Biochemist: Which surface does this minibinder cover? The target is the CGL2689-like C-terminal domain-containing protein from Corynebacterium, possibly just one domain of it.

The target sequence is: MAPRLLVGAIPGHSQLAVDLERAGHTVRPIDINTDPGAIAHVDLVLIDGSANDIRAAAEILADYARPQQMFLHTALEEGPQLLDDIETSQAITMCAHNLFDNIWVTSAADELGETVVGLLIAEIGGTSMRIDDTVRPTIAAAQELRALEATVRDDALELLIDAVPSFEAVAEKFIEAASGRRYARSVNDLDRMLDALPEPGVRRLFVDLQRRRGEMEQDTDTELWVIQKYEGR

The 84-residue starting design is: MSPLQLLYKNLKILRDMADNGVGSESLLIILDYIYYYLVGEYNRKVANGEPPAPGEPSYEEQKELIVKVKALYEEVKAKIERNQ

A model of the two together, with the target as the first chain:
Amino acid sequence: MAPRLLVGAIPGHSQLAVDLERAGHTVRPIDINTDPGAIAHVDLVLIDGSANDIRAAAEILADYARPQQMFLHTALEEGPQLLDDIETSQAITMCAHNLFDNIWVTSAADELGETVVGLLIAEIGGTSMRIDDTVRPTIAAAQELRALEATVRDDALELLIDAVPSFEAVAEKFIEAASGRRYARSVNDLDRMLDALPEPGVRRLFVDLQRRRGEMEQDTDTELWVIQKYEGR
Amino acid sequence: MSPLQLLYKNLKILRDMADNGVGSESLLIILDYIYYYLVGEYNRKVANGEPPAPGEPSYEEQKELIVKVKALYEEVKAKIERNQ
Repeated sequence: MAPRLLVGAIPGHSQLAVDLERAGHTVRPIDINTDPGAIAHVDLVLIDGSANDIRAAAEILADYARPQQMFLHTALEEGPQLLDDIETSQAITMCAHNLFDNIWVTSAADELGETVVGLLIAEIGGTSMRIDDTVRPTIAAAQELRALEATVRDDALELLIDAVPSFEAVAEKFIEAASGRRYARSVNDLDRMLDALPEPGVRRLFVDLQRRRGEMEQDTDTELWVIQKYEGR
Repeated sequence: MSPLQLLYKNLKILRDMADNGVGSESLLIILDYIYYYLVGEYNRKVANGEPPAPGEPSYEEQKELIVKVKALYEEVKAKIERNQ
């Protein structure tokens, strides 16, 4: 049985804090607003939140960090440098973000940190992938684009329900169904679809998505149609 | 990469840290954690009759790694005691 680290969690209820406790570590919540000095008594400080919240926590905790003390944050948007205020105390700084399905992207300020964060992710049953911090904006953009699929899907579902209210009863099937076209659409088809869209925002989204599709598929007729719609008076 | 492969790759770095006089209570805690992880995984696999996963070190290599990490722990501990 692996030895147990004493983990100070900020907050104590984050998914990673729960997972570390299930792996057998001792996890204690720390309230940095009332007792930041409590970190002096833990082996590993876990900081979960937005990048801005994590940076703010690091500024507070810098006065209490000890040499070689372990610090782990969970933001995707920034690497271990988010904890630079703490690193000046010679602390070991790491980051790990669950990108999807317990697949974690990781990095650390040094090789010892990379070893430790890899072990922690392995103990919780995750898969760790070490990344170069310079690719973080690209990964975040990919994650955001994937999240924006829900916006397009929700707009489409709302249109169906508005047209035929009984579709609400099968909304989960619509969400889970494979999407796609059975047949190619003519630009006349695209015109009729666009005219049927009631909201200006959805109309702009439709035209912009058709532009991107036309580019990817090298569909010149669609690209010319898009130009016409942008220039429309 | 598995944790065993990662540790095997980084053993030189841990050795360099011990050799360069880097010593702190936190480093001892880290080395102790690594040591018991290695021992725990080795013992679990042997007890279950599991072979090493593809790409993992052999059980002989894993025992050597355990010995080396313990030696690093004792060296760091000794350096801390000399500086007190």

Structural biologist: It covers a helical face where the target's L112, T115 and L119 lie between the acidic E111 and E123, along with nearby strand residues L5 and M70 and a loop carrying P67 and Q68. The binder meets this surface with its first two helices. All structures and binding outcomes here are computed, with nothing measured at the bench.

Biochemist: With the starting sequence as the working design, what does I30L+Y36L do?

Structural biologist: Predicted binding is about the same, so neither substitution is kept. Both sit in binder helix 2. I30 rests against the target's M70 and L112, whereas leucine reaches only L112. At position 36, leucine meets the target's A2 and P3 just as tyrosine does, and elsewhere binder M17 picks up target Q68. The aromatic ring at 36 seems dispensable.

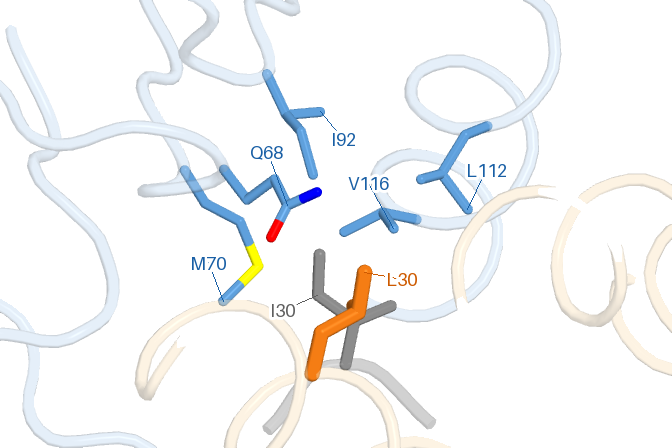
I30L, with the old side chain in gray, the new one in orange, and target residues including M70, L112 and V116 in blue. Here and below, any dashes link polar atoms that lie close in one sampled model; only those that persist from model to model count as bonds in the text.

Biochemist: How about N10L+I30S?

Structural biologist: That mutant underperforms badly in silico and is dropped. Leucine in helix 1 cannot make N10's side-chain hydrogen bond to target T115, and serine offers little of the nonpolar surface that I30 sets against target M70 and L112. Either loss could matter, but the mutant has no reliably predicted placement, and the effects cannot be separated.

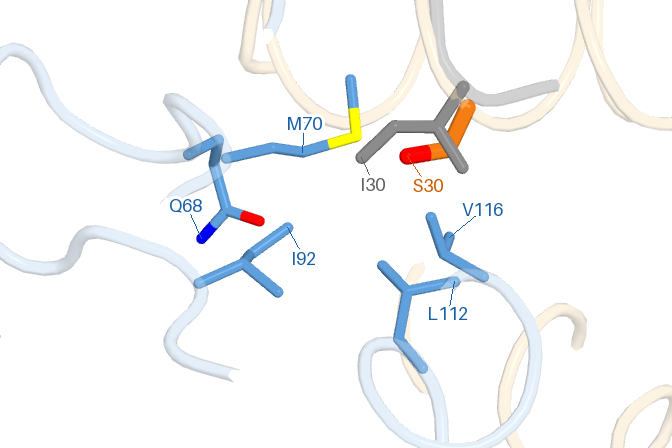
I30S near target M70, L112 and V116, with the two designs superimposed.

Biochemist: And L7T+I29W?

Structural biologist: Predicted binding is weaker, and the working design stands. L7 in helix 1 lies against the target's T115 and L119, while I29 in helix 2 touches its D43. Threonine may give up hydrophobic contact, or tryptophan may be too bulky. Both are guesses, since it is uncertain how this mutant sits.

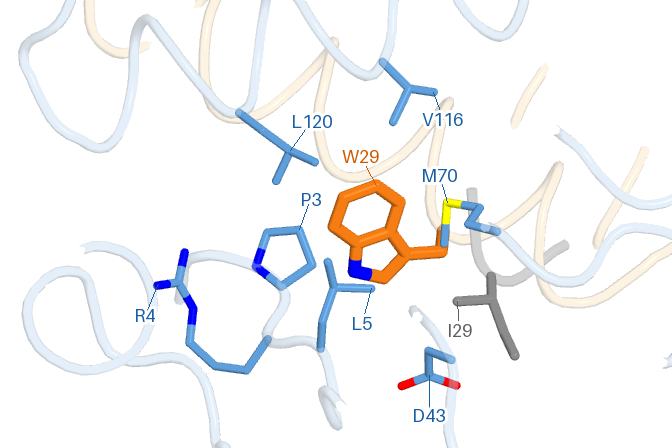
I29W beside target L5, D43 and M70.

Biochemist: What happens with S26N+Y36I?

Structural biologist: It outperforms the working design in silico and replaces it. In helix 2, asparagine preserves serine's hydrogen bond to the backbone of target P67 and its contact with Q68, while also reaching Q69. Isoleucine at 36 only grazes the target's M1 and A2, where tyrosine lies against A2 and P3. The longer polar side chain at 26 may fit the target loop better, though the gain belongs to the pair.

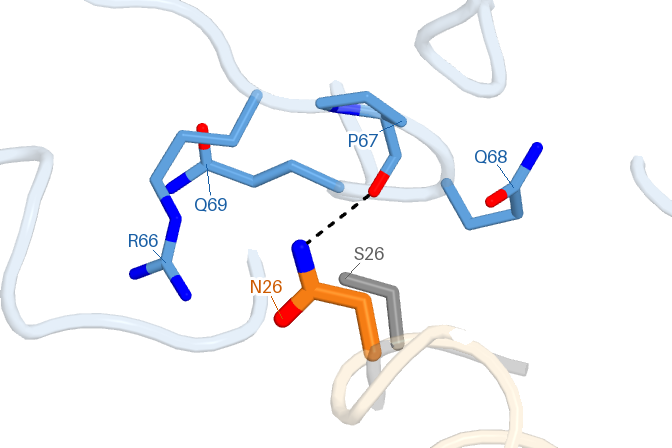
S26N alongside target R66, P67, Q68 and Q69.

Biochemist: On that background, how does I29T+I30T fare?

Structural biologist: It comes out roughly level in silico, so both isoleucines stay. T29 still touches target D43, and T30 holds target L112 but loses M70. Binder L27 gains target Q68, while N10 loses its hydrogen bond to target T115. Threonine is beta-branched like isoleucine, which may preserve enough of the shape.

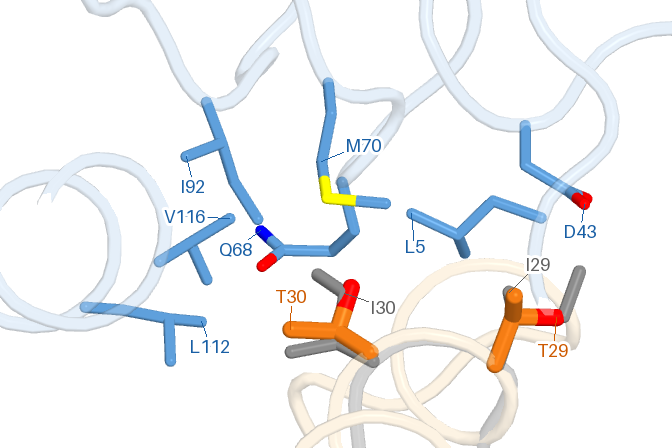
I29T+I30T among target D43, M70 and L112.

Biochemist: What about L14M+P54E?

Structural biologist: There is little change in predicted binding, and the pair is left behind. Methionine in helix 1 settles against target L112, which L14 only brushes, but that brings no evident net benefit. Binder position 54 is in a loop and has no lasting target contact with either side chain.

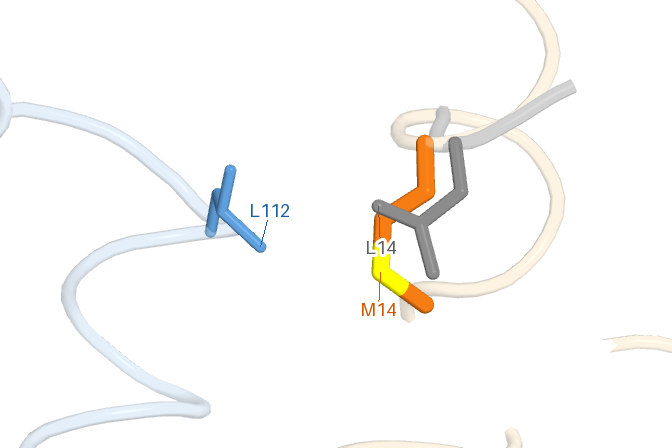
L14M next to target L112.

Biochemist: And I30T+Y33V?

Structural biologist: Predicted binding is far weaker, so it is discarded. Y33 in helix 2 nestles among the target's L5, H25, L119 and L120 and hydrogen-bonds to E123. Valine has neither that reach nor a hydroxyl. Because I30T is tolerated alongside I29T, suspicion falls on Y33V, although there is no dependable model of this complex to confirm it.

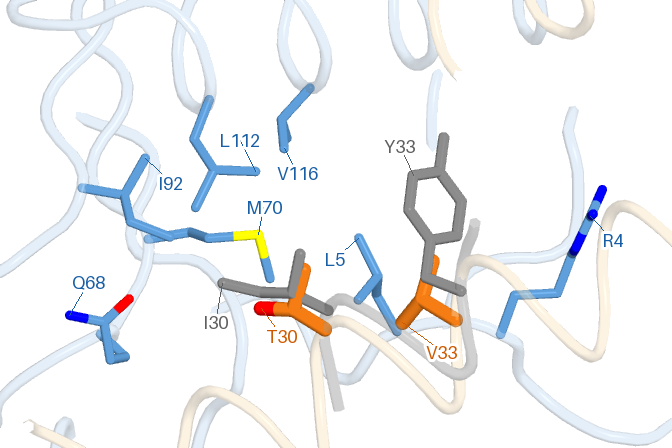
I30T+Y33V with target L5, M70, L112 and V116.

Biochemist: What does Q84M do?

Structural biologist: It performs much like the working design in silico and is not adopted. This is the binder's terminal residue, and neither side chain engages the target steadily. Binder M17 and I30 gain contact with target Q68, to no apparent effect.

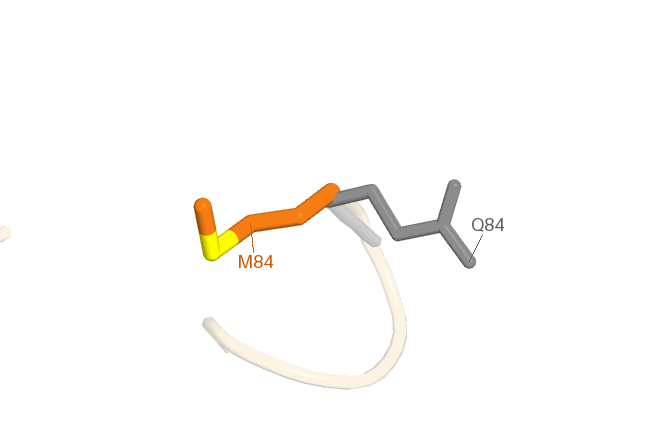
Q84M, with no target residue near enough to draw.

Biochemist: How does L14I come out?

Structural biologist: Predicted binding is stronger, and I14 joins the working design. Leucine's glancing touch on target L112 becomes proper packing. Methionine also makes that contact without a gain, albeit together with P54E, so I infer that isoleucine's branched shape matters beyond simply reaching L112.

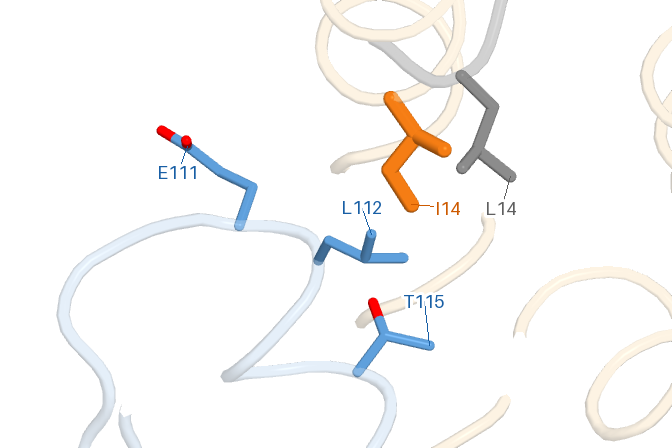
L14I facing target E111, L112 and T115.

Biochemist: And I30F?

Structural biologist: It underperforms by a wide margin in silico, so I30 remains. Isoleucine fits against the target's M70 and L112, while the phenylalanine mutant finds no convincing placement. Since mutants with leucine or threonine here can hold level, the likely explanation is that the ring is too large for the space.

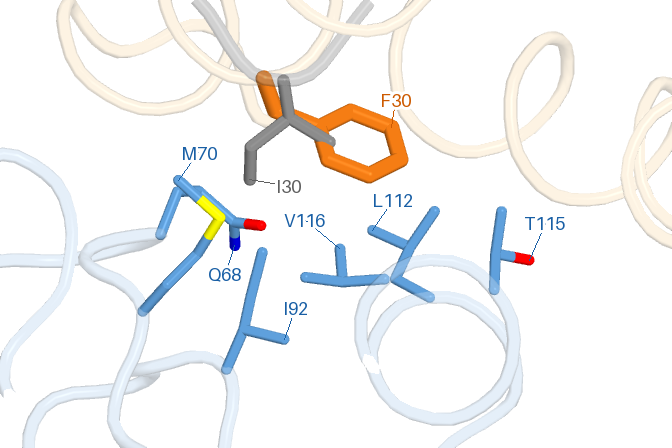
I30F amid target M70, I92, L112 and V116.

Biochemist: What is the result for V22Q+K63E?

Structural biologist: This mutant outperforms the working design in silico, and both substitutions carry forward. V22, in a binder loop, skims target Q68, whereas glutamine makes no persistent contact. Position 63 in helix 3 makes none before or after. The contacts do not explain the gain, and neither substitution can be credited alone.

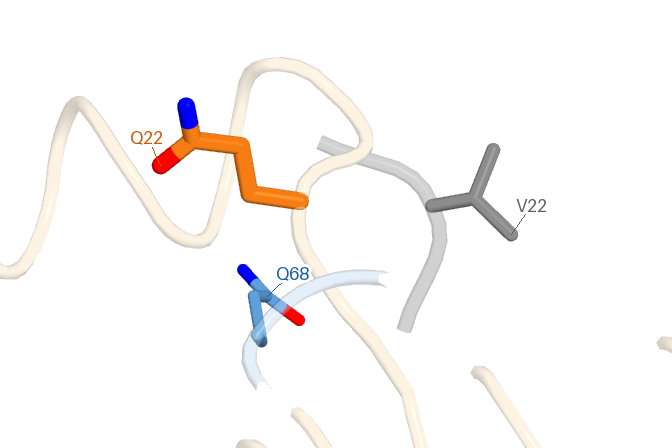
V22Q near target Q68, with the two designs superimposed.

Biochemist: How about L6Q+S24H?

Structural biologist: Weaker predicted binding rules that pair out. In the working design, L6 in helix 1 now leans on the target's E114 and R130, and glutamine makes only marginal contact there. Binder loop residue S24 hydrogen-bonds to target Q68, a bond that histidine trades for packing against target P67. Binder M17 also shifts from target L112 to Q68, among other rearrangements. Lost packing or the lost bond could be responsible, even though N10 regains its bond to target T115.

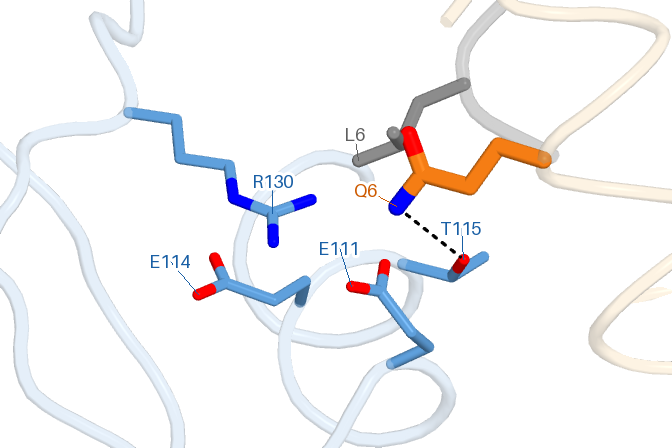
L6Q with target E111, E114, T115 and R130.

Biochemist: What happens with Y33M?

Structural biologist: It underperforms severely in silico, and tyrosine stays. Methionine retains the target's L119 and L120 but loses L5, H25 and E123, including hydrogen bonds to E123 and the L120 backbone. A new salt bridge from binder K9 to target E111 does not make up for it. As a lone substitution, this suggests that the site needs more than hydrophobicity, probably the broad ring, its hydroxyl or both.

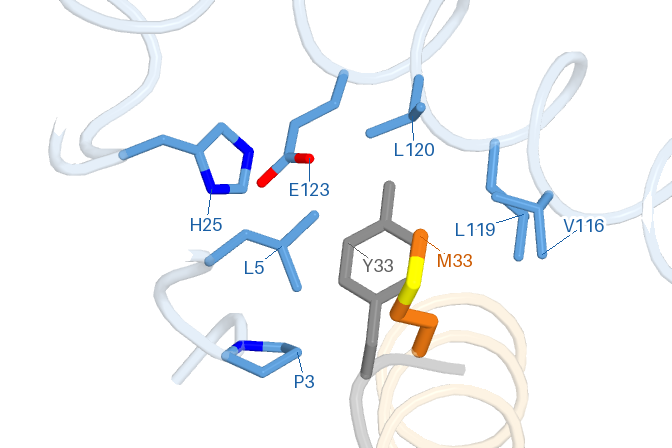
Y33M among target L5, H25, L119, L120 and E123.

Biochemist: And V67P in the binder?

Structural biologist: Predicted binding is stronger, making this the working design. Neither valine nor proline at this helix 3 position has a stable target contact. Helix 1 contacts do change: L6 moves from target E114 to T115, K9 forms a salt bridge with target E111, and N10 hydrogen-bonds to T115, while binder P3 leaves target G118 and L119. Proline tends to bend or break helices, so it may alter how the bundle sits, but that mechanism is speculative.

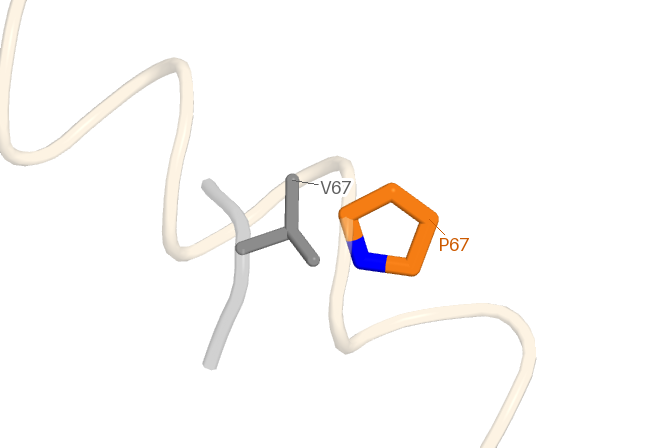
V67P, with the two designs superimposed and no target residue near enough to draw.

Biochemist: What does I29T do by itself?

Structural biologist: Predicted binding hardly moves, and I29 is retained. Either side chain touches target D43, so this spot apparently accepts a small polar residue. Binder I36 gains target A2, while S24 loses its hydrogen bond to the target's P67 backbone and Y33 loses target P3.

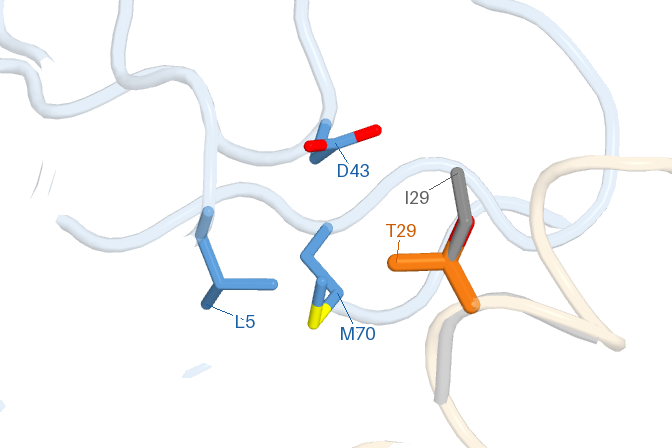
I29T beside target L5, D43 and M70.

Biochemist: And M17L+I34T?

Structural biologist: The result is a near tie in silico, leaving the working design unchanged. In helix 1, leucine only grazes target L112, where methionine packs. In helix 2, threonine similarly loosens I34's contact with target T115 and V116. New contacts, including binder N10 with target L112 and binder I13 with target E111, may compensate.

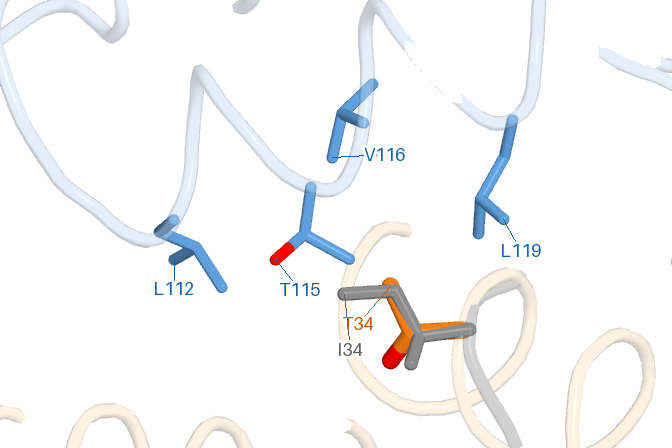
I34T facing target L112, T115, V116 and L119.

Biochemist: Which design is best overall?

Structural biologist: The one carrying L14I+V22Q+S26N+Y36I+K63E+V67P. Its predicted binding is far stronger than the starting design's, and its interface is modelled with confidence.

Its sequence is: MSPLQLLYKNLKIIRDMADNGQGSENLLIILDYIYIYLVGEYNRKVANGEPPAPGEPSYEEQEELIPKVKALYEEVKAKIERNQ

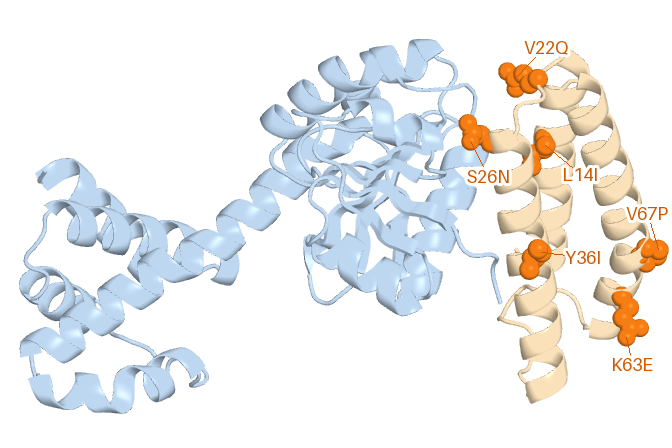
The whole final complex, with the target in pale blue, the binder in pale orange and side chains that differ from the start as orange spheres.

Biochemist: So what does this target want from a binder?

Structural biologist: The predictions favor a hydrophobic center with polar contacts around it. On binder helix 2, that means tyrosine at 33, lying against target L5 and L119 and hydrogen-bonding to E123, and a medium-sized side chain such as isoleucine at 30, against target M70 and L112. Binder I34, Y37 and L38 extend the cover along the target helix, and on helix 1, isoleucine is favored at 14 for target L112.

At the edges, the best model has binder S24 and N26 hydrogen-bonding to the target loop at P67 and Q68, N10 bonding to target T115, and K9 pairing with target E111, although none of these is tested alone. Binder positions 29 and 36 look more permissive, and the gains involving 22, 63 and 67 suggest that residues without steady target contact also count.

The predictions argue most clearly against phenylalanine at 30 and against replacing the tyrosine at 33. They also disfavor N10L+I30S, L7T+I29W and L6Q+S24H, but only as pairs.